Student: How does a nanobody grip a site made largely of greasy leucines and exposed polar backbone? The target is a C_GCAxxG_C_C family protein from Chloroflexota.

Target: MLLVVGEHVLGDLEPQCARMATGFAGGLGDTQQEMCGALSGGVLIIGGLLGRTSLDEDDAPALALVTRYRQRFLAEFEHTQCARLREKIVYAPGGPGSCATLVERAATIFLELLAEGAV

Starting nanobody: QVQLQESGGGLVQPGGSLRLSCAASGSLFSINLMGWYRQTPGNQRELVATIFSSGLTNYADSLKGRFTISRENAENTVYLQMNSLKPEDTAIYYCKYQEFLPSRGIFAYWGQGTQVTVSS

Folding the sequences together gives this model.
């Protein structure tokens, strides 16, 4: 998510920013127990678009868009947890057998959200 | 302020083609997307296609394969190539310029719209 979609949305990523995303992989640290990397990757991109660099700046624009992305993610996939998504979608009977298709669908939802804007 | 100049609409027969263009001017931000939306009477505007300044595109599912969005960043101009036009494509087409400003939010600017009519 971040390394592919983020570069096209944010422009060239600073190497430190790209490295900071590593721990979110595999449902946080490859444990599969926390949020999907497609969700956390979108959250990181939103931070790059609308986030703040100091505590006295407004975080509401970023948080509002994160909330909308999470709602759309749940509407599409019903779960945010890596293990549940793998069980119910990725490796379910007739499923794609890898997270790549899920990440692609999540990226599409994310880009549609960005196109809608503040509404 | 951002201003949008649209052109290229008109009357065309079913199966025909049109190319819409939209030029943005004014105080532009580097992280932006441009796109096309359309609206029929009594309905909400619907997405047709968007393109980021990077060239990353997104299309409405129902329009994939017939419409192509492209962009000239040096002139801040977006194009919509519409092929195999159907009467159902009849609408007012609006150009959108949207920018993302850190800590401030998302800001959108709209063109005045251009009529596309597909009829025999």
């Amino acid at each position: 998510m971040l390394l592919v979609v983020g570069e096209h949305v944010l422009g060239d990523l600073e190497p430190q920013c790209a490295r900071m995303a590593t721990g979110f992989a595999g449902g946080l640290g490859d444990t599969q127990q926390e949020m999907c990397g497609a969700l956390s990757g979108g959250v990181l991109i939103i931070g790059g678009l609308l986030g703040r660099t100091s505590l006295d700046e407004d975080d509401a624009p970023a948080l509002a868009l994160v909330t909308r992305y999470r709602q759309r993610f749940l509407a599409e996939f019903e779960h945010t947890q890596c293990a549940r998504l793998r069980e119910k979608i990725v490796y379910a009977p007739g499923g794609p057998g890898s997270c790549a298709t899920l990440v692609e669908r999540a990226a599409t939802i994310f880009l549609e959200l960005l196109a809608e804007g503040a509404v | 302020q951002v201003q949008l100049q649209e052109s290229g609409g008109g009357l065309v027969q079913p199966g025909g083609s049109l190319r819409l263009s939209c030029a943005a001017s004014g105080s532009l931000f580097s992280i932006n997307l441009m796109g096309w939306y359309r609206q029929t009477p009594g309905n909400q505007r619907e997405l047709v296609a968007t393109i980021f300044s990077s060239g990353l595109t997104n299309y409405a599912d129902s329009l994939k394969g017939r419409f192509t969005i492209s962009r000239e960043n040096a002139e801040n101009t977006v194009y919509l190539q519409m092929n195999s036009l159907k009467p159902e494509d009849t609408a007012i087409y609006y150009c959108k310029y949207q920018e993302f400003l850190p800590s401030r939010g998302i800001f959108a600017y709209w063109g005045q719209g251009t009529q596309v009519t597909v009829s025999s």

Tutor: It must cover nonpolar surface while supplying hydrogen bonds. All structures and outcomes here are computed, with each edit's effect inferred from a predicted interface rather than measured. Numbering runs sequentially along each chain, and each step edits the best design so far, the template.

Student: In CDR2, N58 only grazes target L111 and E112. Does N58H impair binding?

Tutor: No, predicted binding improves. Histidine rests against both residues, probably because its ring offers more surface. H58 enters the template.

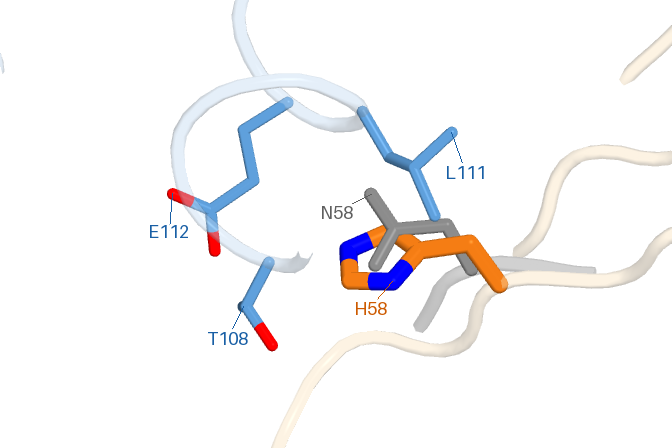
N58H near target T108, L111 and E112, with the old side chain gray, the new orange and the target blue. Dashes in these pictures mark polar contacts in a single prediction; the description keeps to bonds found in a majority of the models.

Student: In CDR3, F100 covers target L49, L50 and L114, while G105 skims L50 and P61. With F100H and G105A, should we expect improvement?

Tutor: No, expect a steep decline, with no reliable placement of the binder. Histidine may be too polar for those leucines, or alanine may strain the loop.

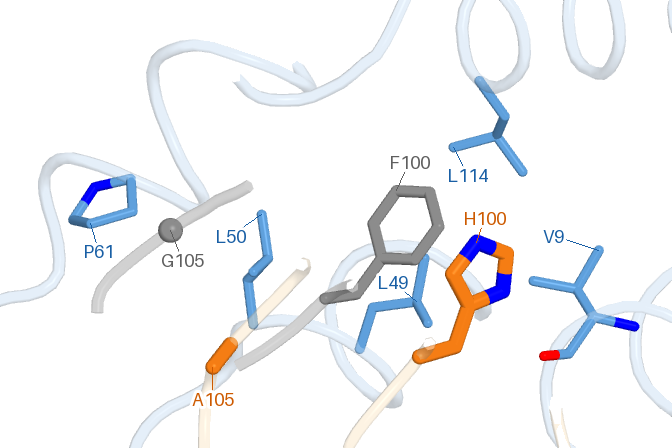
F100H and G105A with target V9, L49, L50, P61 and L114.

Student: L56 lies against target H8 and L111, and H58 against L111 and E112. Do L56F and H58R compromise recognition?

Tutor: No, modelled recognition improves, and both are kept. F56 retains its partners, while R58 touches L111 and forms a salt bridge with E112. Binder L33 gains target A115, and F100 loses L50. Either the broader ring or the charge pair could explain the gain.

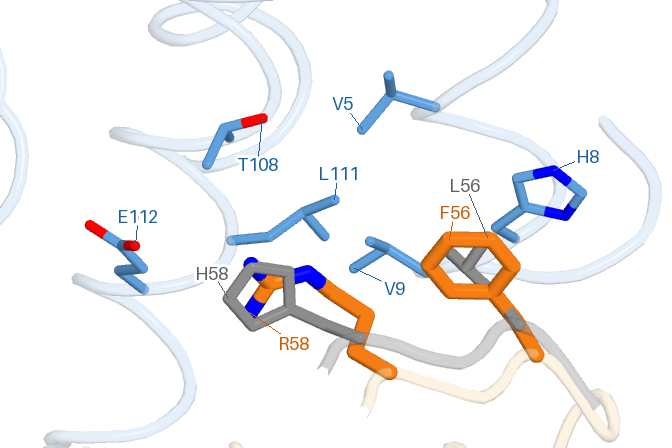
L56F and H58R with target H8, L111 and E112.

Student: R58 has that salt bridge, and Q98 in CDR3 hydrogen-bonds to the backbone of target L114. Is R58K with Q98A harmful or helpful?

Tutor: Very harmful, the prediction suggests. K58 hardly reaches target T108 and E112, and A98 has no lasting contact. Losing either polar link could be responsible.

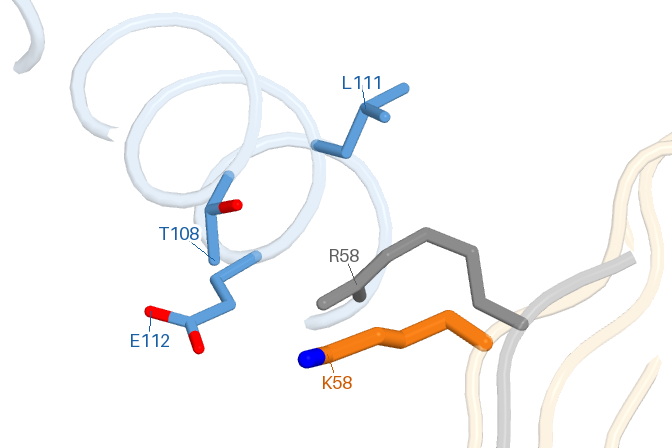
R58K with target T108, L111 and E112.

Student: K96 in CDR3 bonds to the backbone of target A115, and F100 covers L49 and L114. Do K96W and F100M impair binding?

Tutor: Yes, predicted binding is badly impaired. W96 leans on A115 without the hydrogen bond, and M100 reaches L49, L50 and L114. Such contacts apparently cannot replace the bond, the phenyl ring, or both.

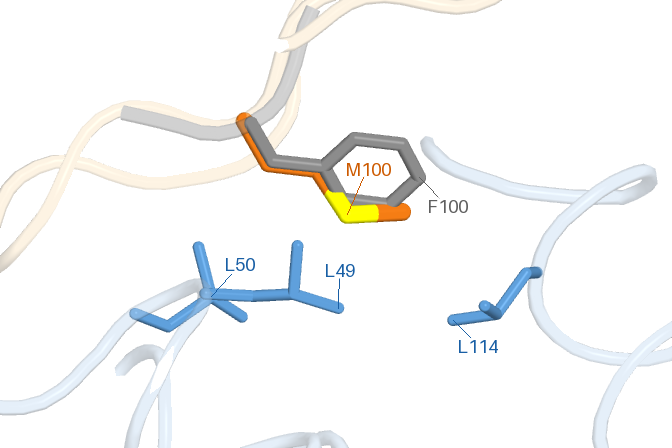
F100M with target L49, L50 and L114.

Student: F56 sits against target H8 and L111. If we introduce F56R, should the binder improve?

Tutor: No, expect a large decline. No dependable pose emerges, plausibly because a charged side chain makes a poor cover for L111.

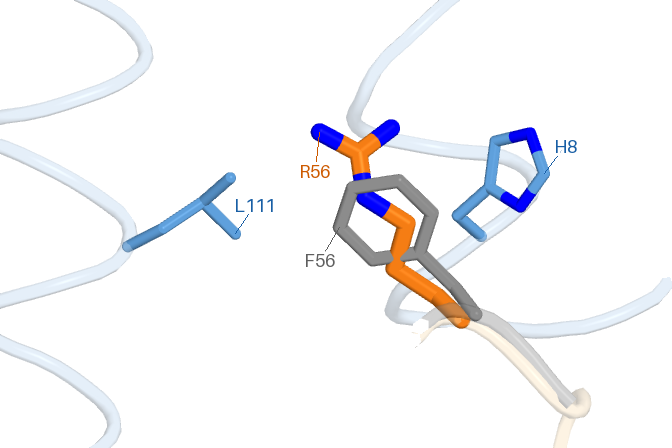
F56R with target H8 and L111.

Student: P102 in CDR3 brushes target L49, L50 and G51. Does P102T compromise recognition?

Tutor: Yes, modelled recognition suffers. T102 settles against L50, and binder I31 gains target L10, so the contacts don't explain the loss. Perhaps proline's rigidity holds the loop in shape.

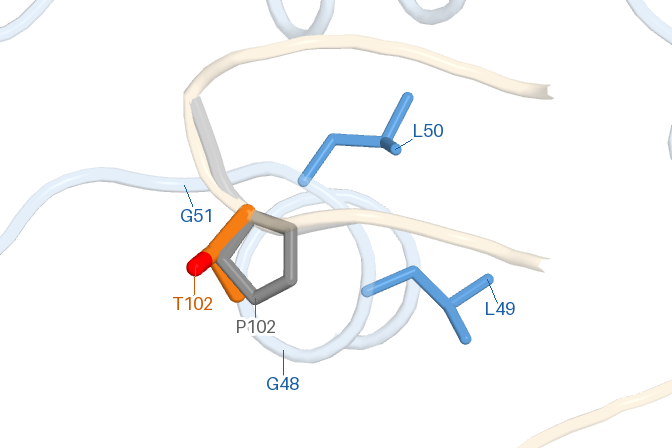
P102T with target G48, L49, L50 and G51.

Student: L33 in CDR1 touches target A115, and I106 in CDR3 touches L50 and G117. Is L33V with I106N harmful or helpful?

Tutor: Severely harmful, by prediction, and the pose becomes uncertain. Polar asparagine probably suits L50 poorly, though the shorter valine may also contribute.

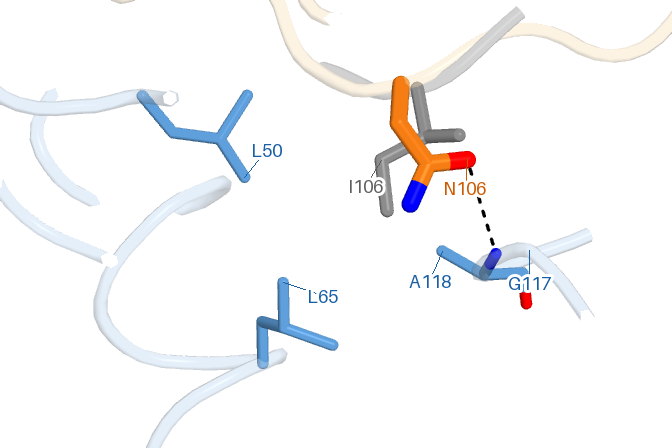
I106N with target L50, L65, G117 and A118.

Student: R58 meets target L111 and E112, and Q98 bonds to L114's backbone. Do R58H and Q98I impair binding?

Tutor: No, predicted binding is about the same, and the template stays. H58 contacts target T108, L111 and E112, hydrogen-bonding to the last. I98 lies against A115 and G117, and binder K96 gains a bond to the backbone of target E116. These may offset the lost links.

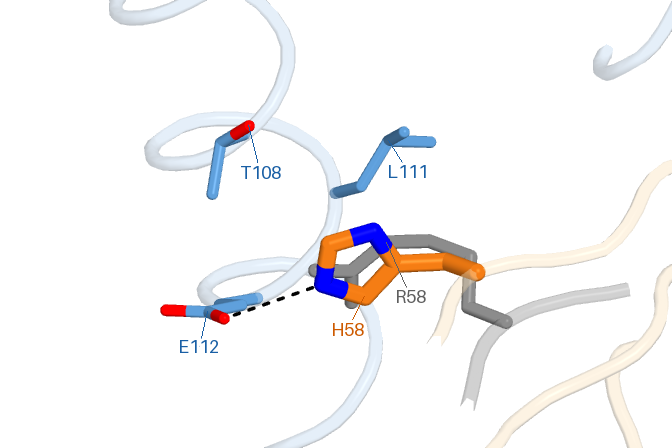
R58H with target T108, L111 and E112.

Student: F52 in CDR2 nestles among target V9, L111 and L114. Should we expect F52Y to improve the binder?

Tutor: No, expect a sharp decline. Tyrosine keeps only V9. Its hydroxyl likely finds neither room nor a partner among these nonpolar side chains.

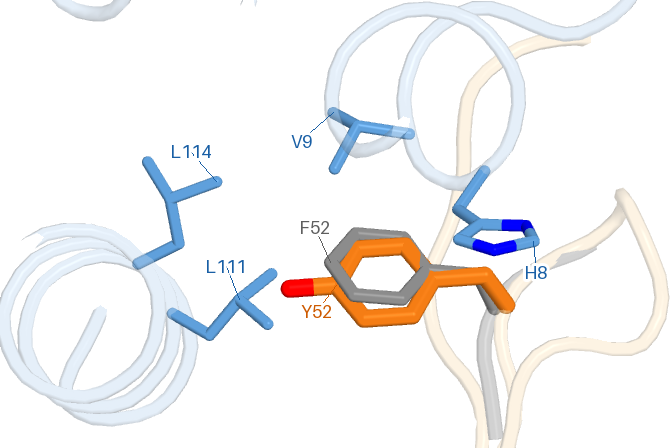
F52Y with target H8, V9, L111 and L114.

Student: I31 in CDR1 lightly touches target V9, L10 and L49. S54 in CDR2 contacts target H8 and bonds to its backbone. Do I31Q and S54T compromise recognition?

Tutor: No, predicted recognition improves, and both join the template. Q31 rests on L49 and bonds to its backbone, while T54 preserves serine's contacts. F100 regains target L50, although R58 loses its salt bridge. The new hydrogen bond is a plausible cause, but threonine's share cannot be separated out.

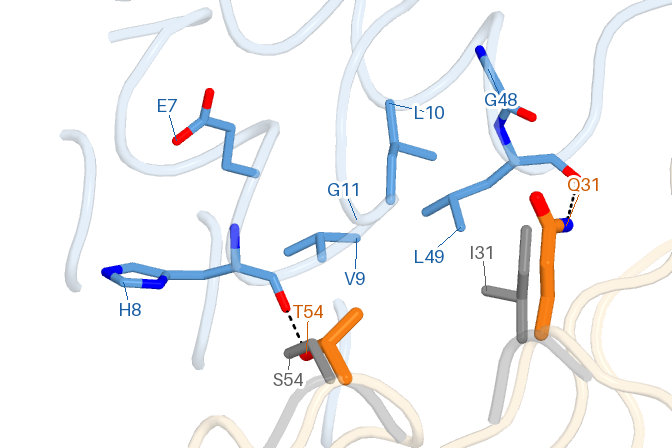
I31Q and S54T with target H8, V9, L10 and L49.

Student: P102 skims target L49, L50 and G51, while I106 now contacts L50, L65 and G117. Is P102D with I106F harmful or helpful?

Tutor: Strongly harmful, it appears, with no convincing pose predicted. Aspartate may loosen the loop and bring charge near leucines, or phenylalanine may be too bulky.

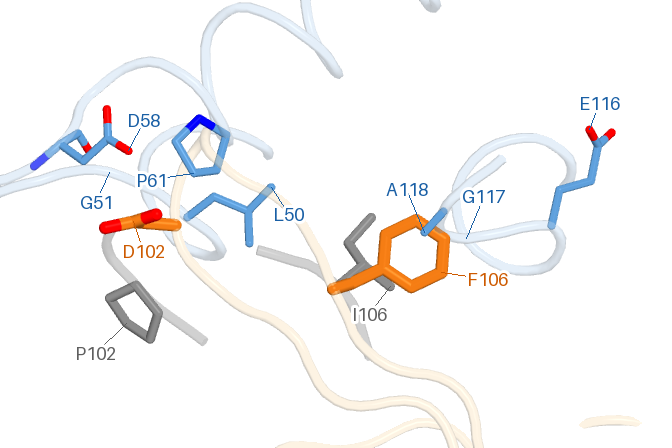
P102D and I106F laid onto the earlier pose, with target L50, G51, P61 and G117.

Student: S103 in CDR3 makes backbone-to-backbone hydrogen bonds with target L50 and G51, plus another bond to G51's backbone. Does S103F impair binding?

Tutor: Yes, predicted binding falls greatly, and the binder cannot be placed with confidence. Phenylalanine lacks the hydroxyl and probably crowds the paired backbones.

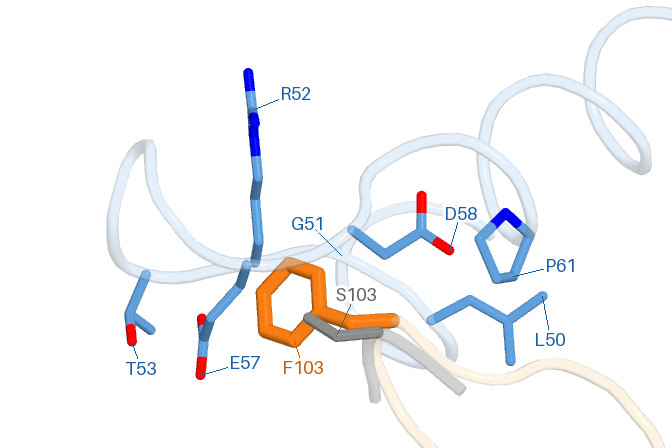
S103F laid onto the earlier pose, with target L50, G51 and E57.

Student: If that serine, bonded to target L50 and G51, becomes lysine, should we expect S103K to help?

Tutor: No, expect a large decline. The binder shifts, and K103's backbone pairs with target L49 instead. Q31 leaves L49 for V9, L10 and G11, and F52 loses V9. The long side chain seemingly cannot fit the original arrangement.

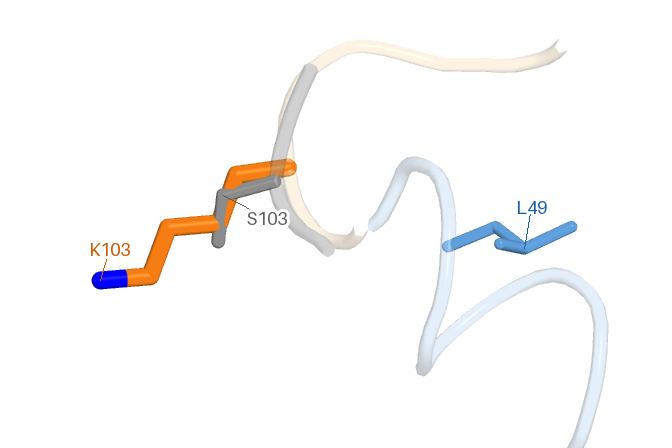
S103K with target L49, the old binder laid onto the new pose.

Student: R58 now just rests on target L111. Does R58F compromise recognition?

Tutor: No, modelled recognition is essentially unaffected, and R58 stays. F58 touches target T108, L111 and E112, and K96 gains a bond to E116's backbone, but L33 loses A115. The changes may cancel out.

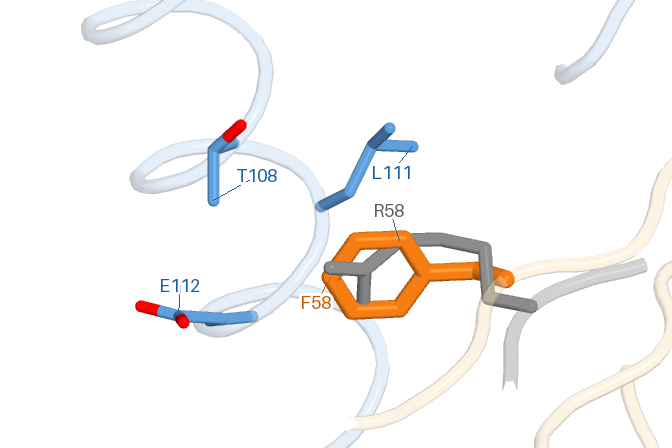
R58F with target T108, L111 and E112.

Student: S103 still bonds to target L50 and G51. Is S103R harmful or helpful?

Tutor: Very harmful, according to the prediction. The pose moves, pairing R103's backbone with target G48 and L49. Again Q31 leaves L49 and F52 loses V9, suggesting the same problem of size.

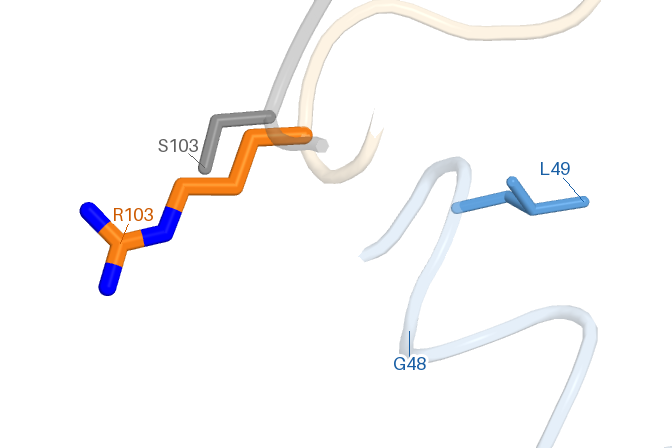
S103R with target G48 and L49, the old binder laid onto the new pose.

Student: Which design comes out best?

Tutor: The one carrying I31Q, S54T, L56F and N58R, the last reached through histidine. It is predicted to bind far better than the start, with a confidently modelled interface.

Final nanobody: QVQLQESGGGLVQPGGSLRLSCAASGSLFSQNLMGWYRQTPGNQRELVATIFSTGFTRYADSLKGRFTISRENAENTVYLQMNSLKPEDTAIYYCKYQEFLPSRGIFAYWGQGTQVTVSS

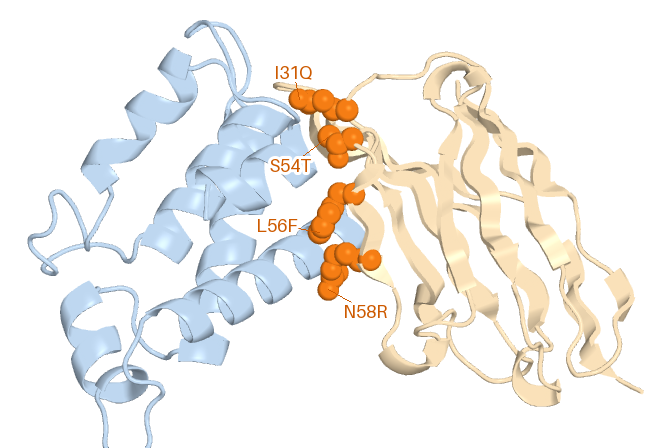
The final complex, with the target pale blue, the binder pale orange and changed side chains as orange spheres.

Student: So what does this target want from a binder?

Tutor: The predictions favor nonpolar cover for its leucines: binder F52 and F56 around target L111, and F100 and I106 around target L50. They also favor hydrogen bonds to the target's backbone, from Q31 to L49, T54 to H8, K96 to A115, Q98 to L114, and small S103 to L50 and G51. Binder position 58 is more forgiving, accepting arginine, histidine or phenylalanine, and isoleucine is tolerated at 98 alongside H58.

They disfavor a hydroxyl on F52, arginine at 56, threonine in place of P102, and large side chains at 103. Keeping L33, K96, F100, G105 and I106 also looks prudent, though that evidence comes only from paired edits.